Designing a minibinder against a bacterial polyketide cyclase

Target, a bacterial polyketide cyclase: MLNDYHFITHWRVRGKVDEIIDILADAEDLPRWWPSVYIEVKKRGDIVELYTKGWLPYTLRWSFRVIETKPDGFIIEAFGDFVGRGEWTLTQSGDDVDITYDWRIRAEKPLLKLFSPILKPIFAANHRWAMARGEESLKIELARRHGEPHSEPPKATFR

Starting binder: SKEERKMRLLERLFRFAEELVEEIMEAEARLAELEDDDDEEEKERLQERISALKEGTKKVIRYIASGAISEEEAERIREETMRRVLELQ

Modelled complex:
Amino acid sequence: MLNDYHFITHWRVRGKVDEIIDILADAEDLPRWWPSVYIEVKKRGDIVELYTKGWLPYTLRWSFRVIETKPDGFIIEAFGDFVGRGEWTLTQSGDDVDITYDWRIRAEKPLLKLFSPILKPIFAANHRWAMARGEESLKIELARRHGEPHSEPPKATFR
Amino acid sequence: SKEERKMRLLERLFRFAEELVEEIMEAEARLAELEDDDDEEEKERLQERISALKEGTKKVIRYIASGAISEEEAERIREETMRRVLELQ
């Protein structure tokens, strides 16, 4: 369908698989370490409710639950403004971890749903921006946890 | 700064597009409620309104996608879109 998206993102960071999974899985901590995208997060039972932004000035209200957990990753199922699945896969390579996020969703936010044919390249760029901020933010968080010099994470584009 | 002004303009354009989309959804919901035979004139008016709203939204989105936004052109697009849509209320 025209409002279907499939993004595969690759990150590479210095760290250990188990610590990075702990960071990614701690959803309620996302606004602290990844504030450029995750504005508000509330957990209600096994459902995580999200208010998120990218570079572009529209917002997304969606939720997810974890449907599978593995030593090297986990899978979420998404509802709301995004409907689909995301899979985090982590592979240890020496002192570094290769991280893959496989995001397969249908955009249900009305603007995106109705105008995906025109907007697809812009939405893709917006997603890539958000994921690039995530890699940058994760590196900062890992430096903080390792007692290394670090900056503040990048902030959201809008007030 | 110049970047901040451009981001505020982009924000206004997206907000306007979202308002038009809300109007589309409301008009489509009303159209879905109408019976085929009893409301033909009302169906035609709603269909024309939906078409105008969709065309205006496409124009705003294509303008955003152009990457070359300005206050003057954004206001002209908004004014032209609203004039057309109001004629069809």
């Amino acid at each position: 369908m025209l409002n279907d998206y499939h993004f595969i993102t690759h990150w590479r960071v210095r760290g250990k698989v188990d610590e990075i999974i702990d960071i990614l899985a701690d959803a309620e901590d996302l606004p602290r370490w990844w504030p450029s995208v995750y504005i508000e997060v509330k957990k209600r039972g096994d459902i995580v409710e999200l208010y998120t932004k990218g570079w572009l000035p529209y917002t997304l209200r969606w939720s997810f639950r974890v449907i599978e957990t593995k030593p090297d990753g986990f899978i979420i199922e998404a509802f709301g403004d995004f409907v689909g699945r995301g899979e985090w896969t982590l592979t240890q390579s020496g002192d570094d971890v290769d991280i893959t996020y496989d995001w397969r969703i249908r955009a249900e936010k009305p603007l995106l749903k109705l105008f995906s044919p025109i907007l697809k390249p812009i939405f893709a760029a917006n997603h890539r921006w958000a994921m690039a901020r995530g890699e940058e933010s994760l590196k900062i968080e890992l430096a903080r946890r390792h007692g290394e010099p670090h900056s503040e994470p990048p902030k959201a584009t809008f007030r | 700064s110049k970047e901040e002004r451009k981001m505020r303009l982009l924000e206004r354009l997206f907000r306007f597009a979202e308002e038009l989309v809300e109007e589309i959804m409301e008009a489509e919901a009303r159209l879905a409620e109408l019976e085929d035979d009893d409301d033909e004139e009302e169906k035609e008016r709603l269909q024309e309104r939906i078409s105008a709203l969709k065309e205006g939204t496409k124009k705003v989105i294509r303008y955003i996608a152009s990457g070359a936004i300005s206050e003057e052109e954004a206001e002209r697009i908004r004014e032209e879109t609203m004039r057309r849509v109001l004629e069809l209320q």

All structures and binding changes described here were predicted by computer, and none was measured in the lab.

1. Here F14N, K54Q and A65I sharply lowered predicted binding relative to the starting design. Phe14, on binder helix 1, had lain against the target's Leu56, Pro57, Tyr58 and Leu111, while Lys54 and Ala65, on helix 2, only grazed target Phe115 and Ile122. The mutant could not be placed reliably. A small polar asparagine probably suited that hydrophobic patch poorly, though the other mutations may have contributed.

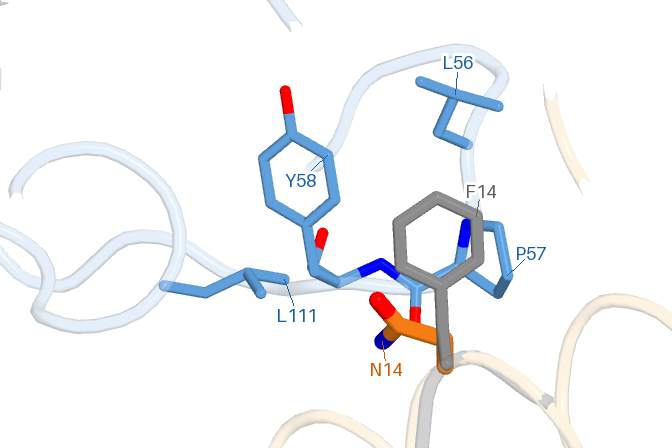
F14N overlaid on the earlier pose near Leu56, Pro57, Tyr58 and Leu111, with the old side chain gray, the new one orange and target residues blue. Only one of the repeated predictions is pictured each time, with dashes for its possible hydrogen bonds; only those that persist from model to model count as bonds in the text.

2. The E18K and A65I mutant was dropped, with far weaker predicted binding. Glu18, on helix 1, had formed a salt bridge with target Lys109, and the mutant had no dependable pose. Setting lysine opposite lysine would be expected to replace attraction with repulsion. However, A65I appeared in this mutant and the previous one, so it was also a suspect.

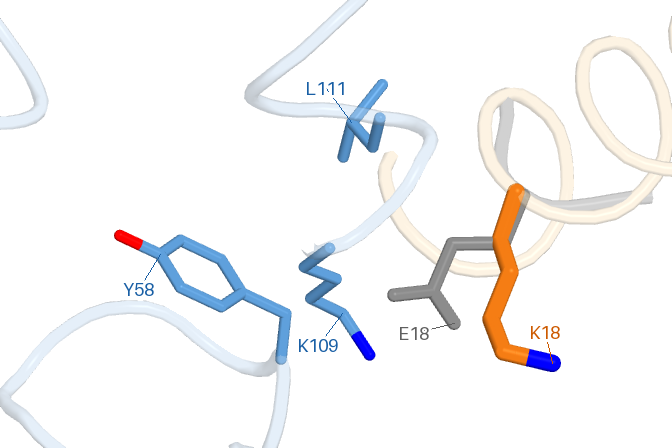
E18K overlaid on the earlier pose near target Tyr58, Lys109 and Leu111.

3. With I61L and R62N, both on helix 2, binding was predicted to improve, and this mutant became the running best. Leu61 kept isoleucine's contacts with target Phe115, Ile118 and Leu119 and also reached Leu111, as did binder Glu18. Asn62 only brushed Ile118, against which arginine had rested. Leucine branches farther from the backbone than isoleucine and may have fitted this hydrophobic surface better, although neither mutation was tested alone.

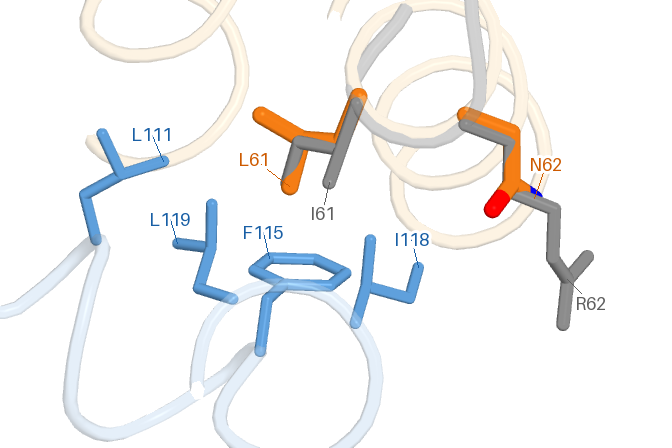
I61L and R62N beside target Leu111, Phe115, Ile118 and Leu119.

4. Here M7K and F14L greatly reduced predicted binding. Met7, early in helix 1, had lain against target Trp55 and Phe158, and the mutant yielded no trustworthy complex. Lysine put a charge beside those aromatic rings, while leucine lacked the broad face that Phe14 had presented to the target's Leu56–Tyr58 loop. Either could have been costly.

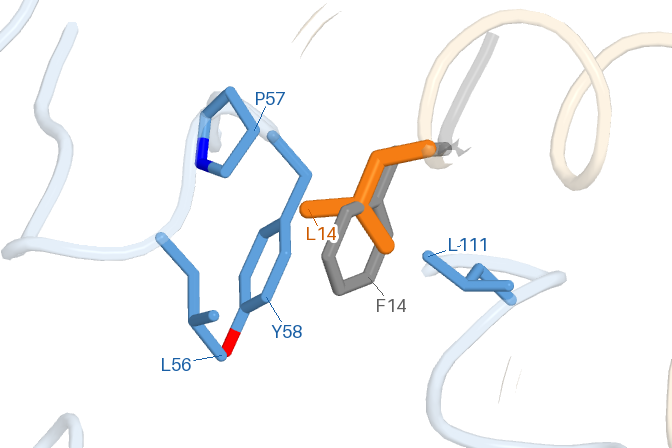
F14L beside target Leu56, Pro57, Tyr58 and Leu111.

5. The L10W, F14I and K58Y mutant was modelled as binding far worse and was set aside. On helix 1, Trp10 met target Trp55 instead of Pro57, and Ile14 kept Pro57 and Tyr58 but lost Leu56 and Leu111. On helix 2, Tyr58 of the binder touched target Ile118 without holding Phe115, as lysine had. Binder Val21 and Ile24 also lost Phe115, suggesting that the changes together loosened the fit around that ring.

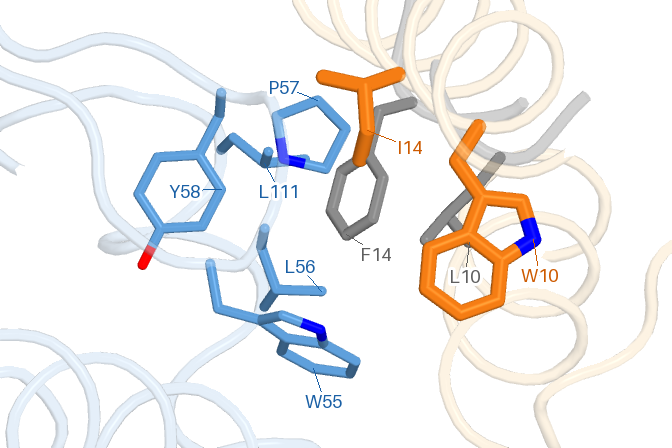
F14I and L10W beside target Trp55, Leu56, Pro57, Tyr58 and Leu111.

6. If E11P and L61F were made, binding would probably be severely compromised. Glu11 had contacted target Pro57 and Phe158, and Leu61 had sat against the target's helical hydrophobic surface. No convincing pose emerged. Proline lacks the backbone NH needed for helical hydrogen bonding and may have distorted helix 1, while phenylalanine may have been too bulky for position 61.

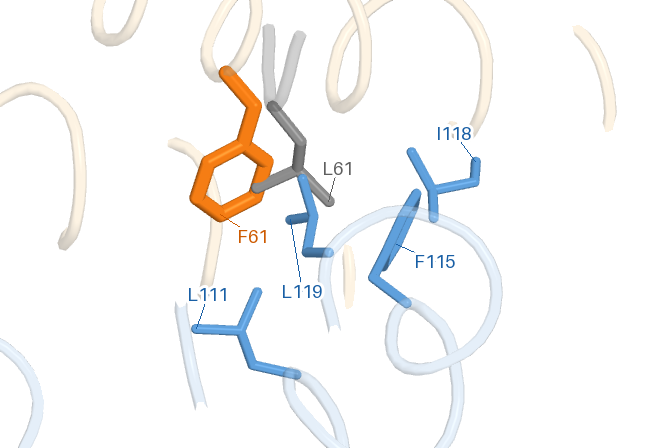
L61F beside target Leu111, Phe115, Ile118 and Leu119.

7. Here E11Y and A17G caused a steep fall in predicted binding. The binder's placement became uncertain, so no new contacts could be assigned. Tyrosine may have crowded target Pro57 and Phe158 where Glu11 had fitted. Glycine removed the methyl group with which Ala17 had grazed target Leu111, and its flexibility could also have destabilized helix 1.

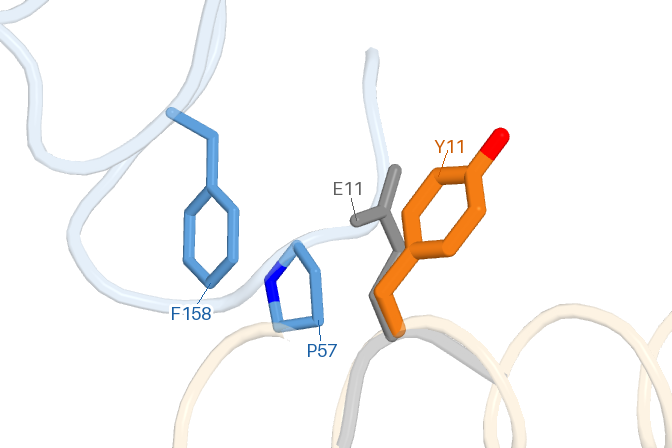
E11Y overlaid on the earlier pose near target Pro57 and Phe158.

8. The E18D, V21A and E28R mutant was a keeper, predicted to bind better, and became the running best. All three mutations lay on helix 1. Asp18 preserved the salt bridge to target Lys109 and, in place of glutamate's Leu111 contact, rested against and hydrogen-bonded to Tyr58. Ala21 kept target Pro110 and Leu111 but lost Phe115, and Arg28 skimmed Leu114 where glutamate had made no lasting contact.

The shorter side chains at 18 and 21 may have let the helix settle differently. Binder Met7, Ala17 and Ile24 gained target Pro57, Leu111 and Leu114, respectively, while Phe14 gave up Pro57 and Leu111. The benefit could not be assigned to any single mutation.

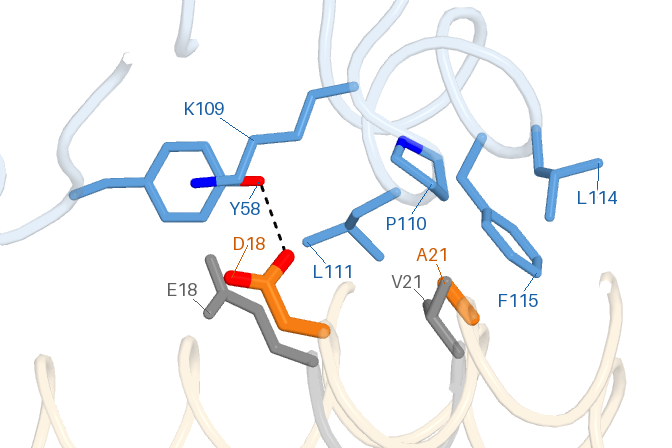
V21A and E18D beside target Tyr58, Lys109, Pro110, Leu111, Leu114 and Phe115.

9. With S70F, in a binder loop, and M82L, on helix 3, binding was expected to suffer badly. Neither position touched the target consistently before or after, so direct contacts did not explain the result. Asp18 nevertheless lost its hold on target Tyr58, and Met7 lost Pro57, perhaps through a change in the binder's own packing.

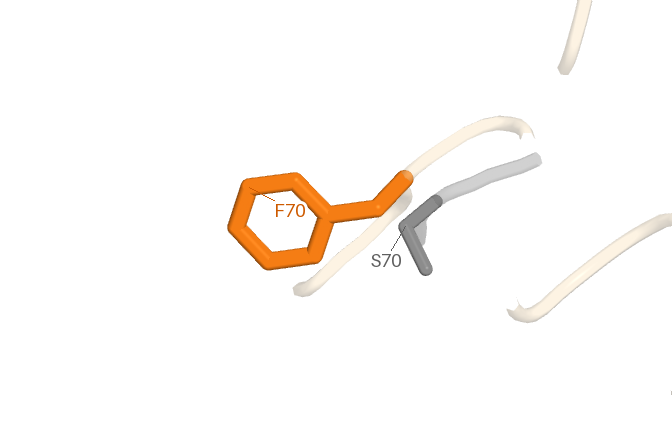
S70F, with no target residue close enough to be drawn.

10. Here K54L and K58E, on helix 2, lowered predicted binding. Leu54 still lay against target Phe115, but Glu58 kept only Ile118. Lysine's long hydrocarbon stem may have covered Phe115 better than either glutamate or the earlier tyrosine. Farther away, binder Met7 lost target Trp55 and Pro57, and Asp18 lost its hydrogen bond.

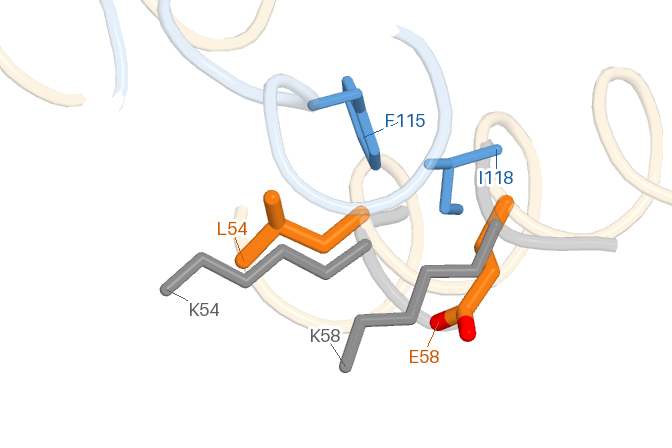
K58E and K54L beside target Phe115 and Ile118.

11. The M25L, A68E and S70F mutant had weaker predicted binding and was not kept. Leu25, on helix 1, contacted target Pro110 and Leu114 just as methionine had, and loop positions 68 and 70 still made no steady contact. Binder Met7 lost target Trp55, but the contacts offered no clear link between that loss and the mutations.

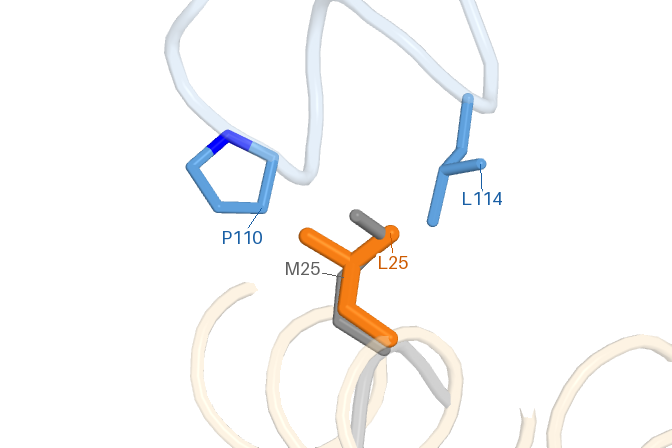
M25L beside target Pro110 and Leu114.

12. If A17N and D18F were made, binding would probably be far weaker. Ala17 had been resting on target Leu111, and Asp18 had engaged Tyr58 and Lys109. The mutant had no reliable pose. Asparagine brought a polar group to a hydrophobic contact, and phenylalanine could supply neither aspartate's hydrogen bond nor its charge, so both changes were plausible causes.

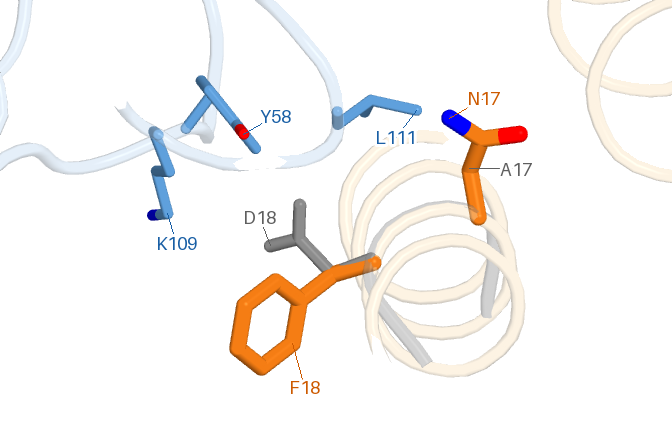
D18F and A17N overlaid on the earlier pose near target Tyr58, Lys109 and Leu111.

13. Here E22M and T57L cut predicted binding drastically. Glu22, on helix 1, had only just reached target Pro110, while Thr57, on helix 2, had pressed against Phe115. The complex could no longer be modelled with confidence. The larger leucine may have lacked room beside Phe115, though the effect of methionine remained unresolved.

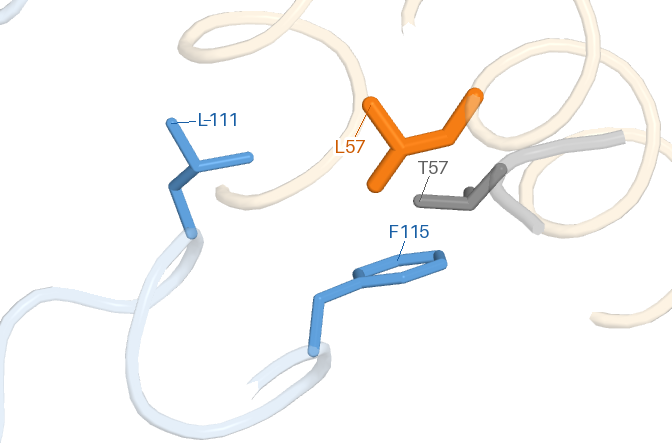
T57L beside target Leu111 and Phe115.

14. The L10Y, A21F and A65L mutant was discarded, as its predicted binding was much poorer. The original binder residues had faced target Pro57, the Pro110–Leu111 pair and Ile122, respectively. Each replacement was larger, and no credible pose remained. Crowding seemed likely, particularly at position 21, where shrinking valine to alanine had been part of an improvement.

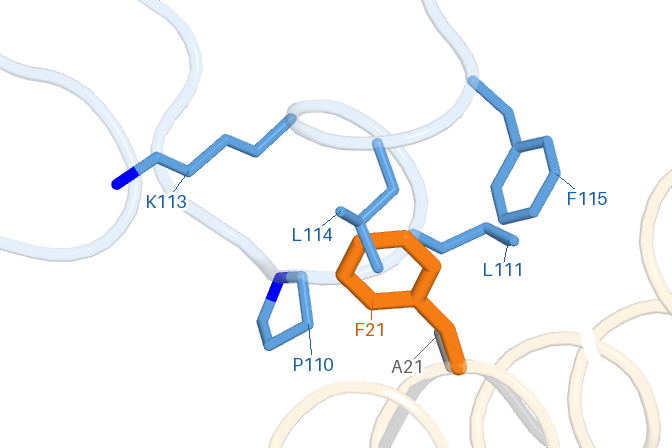
A21F overlaid on the earlier pose near target Pro110, Leu111, Lys113, Leu114 and Phe115.

15. With F14L, D18F and L61V, binding was predicted to be greatly impaired, and the binder shifted on the target. Leu14 traded target Tyr58 for Pro57, and Val61 traded Leu111 for Ile118. Phe18 lay against target Tyr58, Leu111 and Phe115, but the hydrogen bond and salt bridge were gone. Binder Met7 and Leu10 also left Pro57. The new hydrophobic contacts apparently did not compensate for these losses.

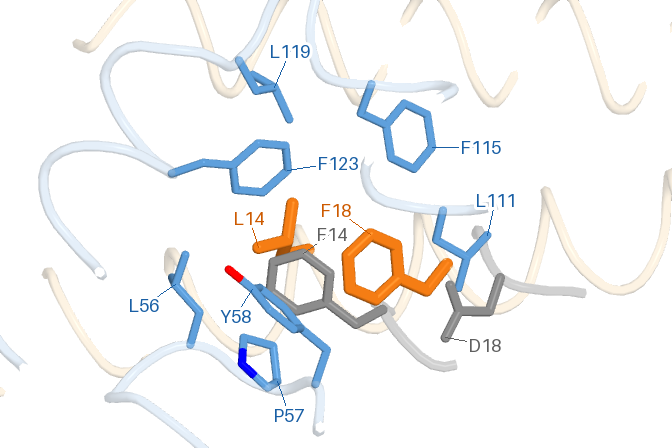
D18F and F14L beside target Leu56, Pro57, Tyr58, Leu111, Phe115, Leu119 and Phe123.

16. Here M7V and A17F lowered predicted binding by a wide margin. Val7 made no lasting contact where methionine had reached target Trp55 and Pro57, presumably because it was too short. Phe17 met target Phe115 instead of Leu111, while binder Ile24 lost Phe115 and Asp18 lost target Tyr58. The added ring may have displaced its neighbours.

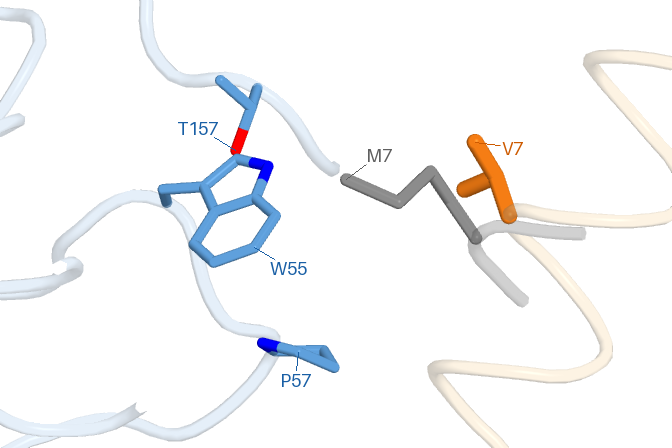
M7V beside target Trp55, Pro57 and Thr157.

17. The F14V, I24V and L61A mutant was computed to bind worse and was dropped. Val14 touched target Pro57 instead of Leu56 and Tyr58, Val24 kept Leu114 but lost Phe115, and Ala61 exchanged Leu111 for Ile118. All three side chains were smaller and probably filled the interface less well, even though binder Ala17 now reached target Phe115 and Ile64 reached Leu119.

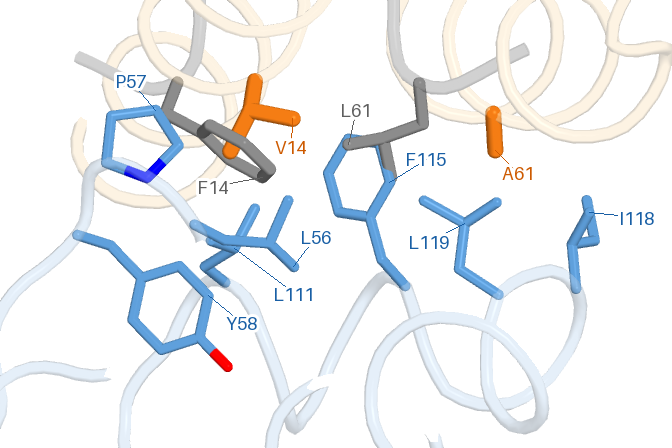
L61A and F14V beside target Leu56, Pro57, Tyr58, Leu111, Phe115, Ile118 and Leu119.

The best design overall was mutant 8, carrying E18D, V21A, E28R, I61L and R62N. It was predicted to bind far better than the starting design, with a confidently modelled interface.

Final binder: SKEERKMRLLERLFRFADELAEEIMEARARLAELEDDDDEEEKERLQERISALKEGTKKVLNYIASGAISEEEAERIREETMRRVLELQ

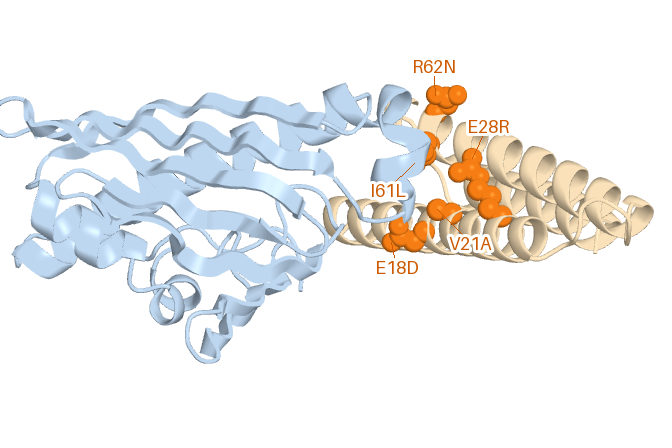
The final complex, with the target pale blue, the binder pale orange and the side chains that differ from the start shown as orange spheres.

The predictions favored a binder that covered two mostly hydrophobic regions of the target. At the Trp55–Tyr58 loop, they favored a long nonpolar Met7 and an aromatic Phe14, with Leu10 and Glu11 against Pro57. At the target's helical surface from Pro110 to Leu119, they favored small Ala17 and Ala21 beside medium-sized hydrophobic Ile24, Met25 and Leu61, with Lys54, Thr57 and Lys58 around target Phe115. Between these regions, the short, acidic Asp18 paired with both target Tyr58 and Lys109.

The predictions argued against removing the negative charge at binder position 18, shrinking Phe14, moving away from leucine's size at 61, adding bulk at 10, 17, 21, 57 or 65, and putting proline or glycine in helix 1. Even mutations away from the interface could be costly. Because every mutant combined several mutations, these preferences remained inferences from groups of changes.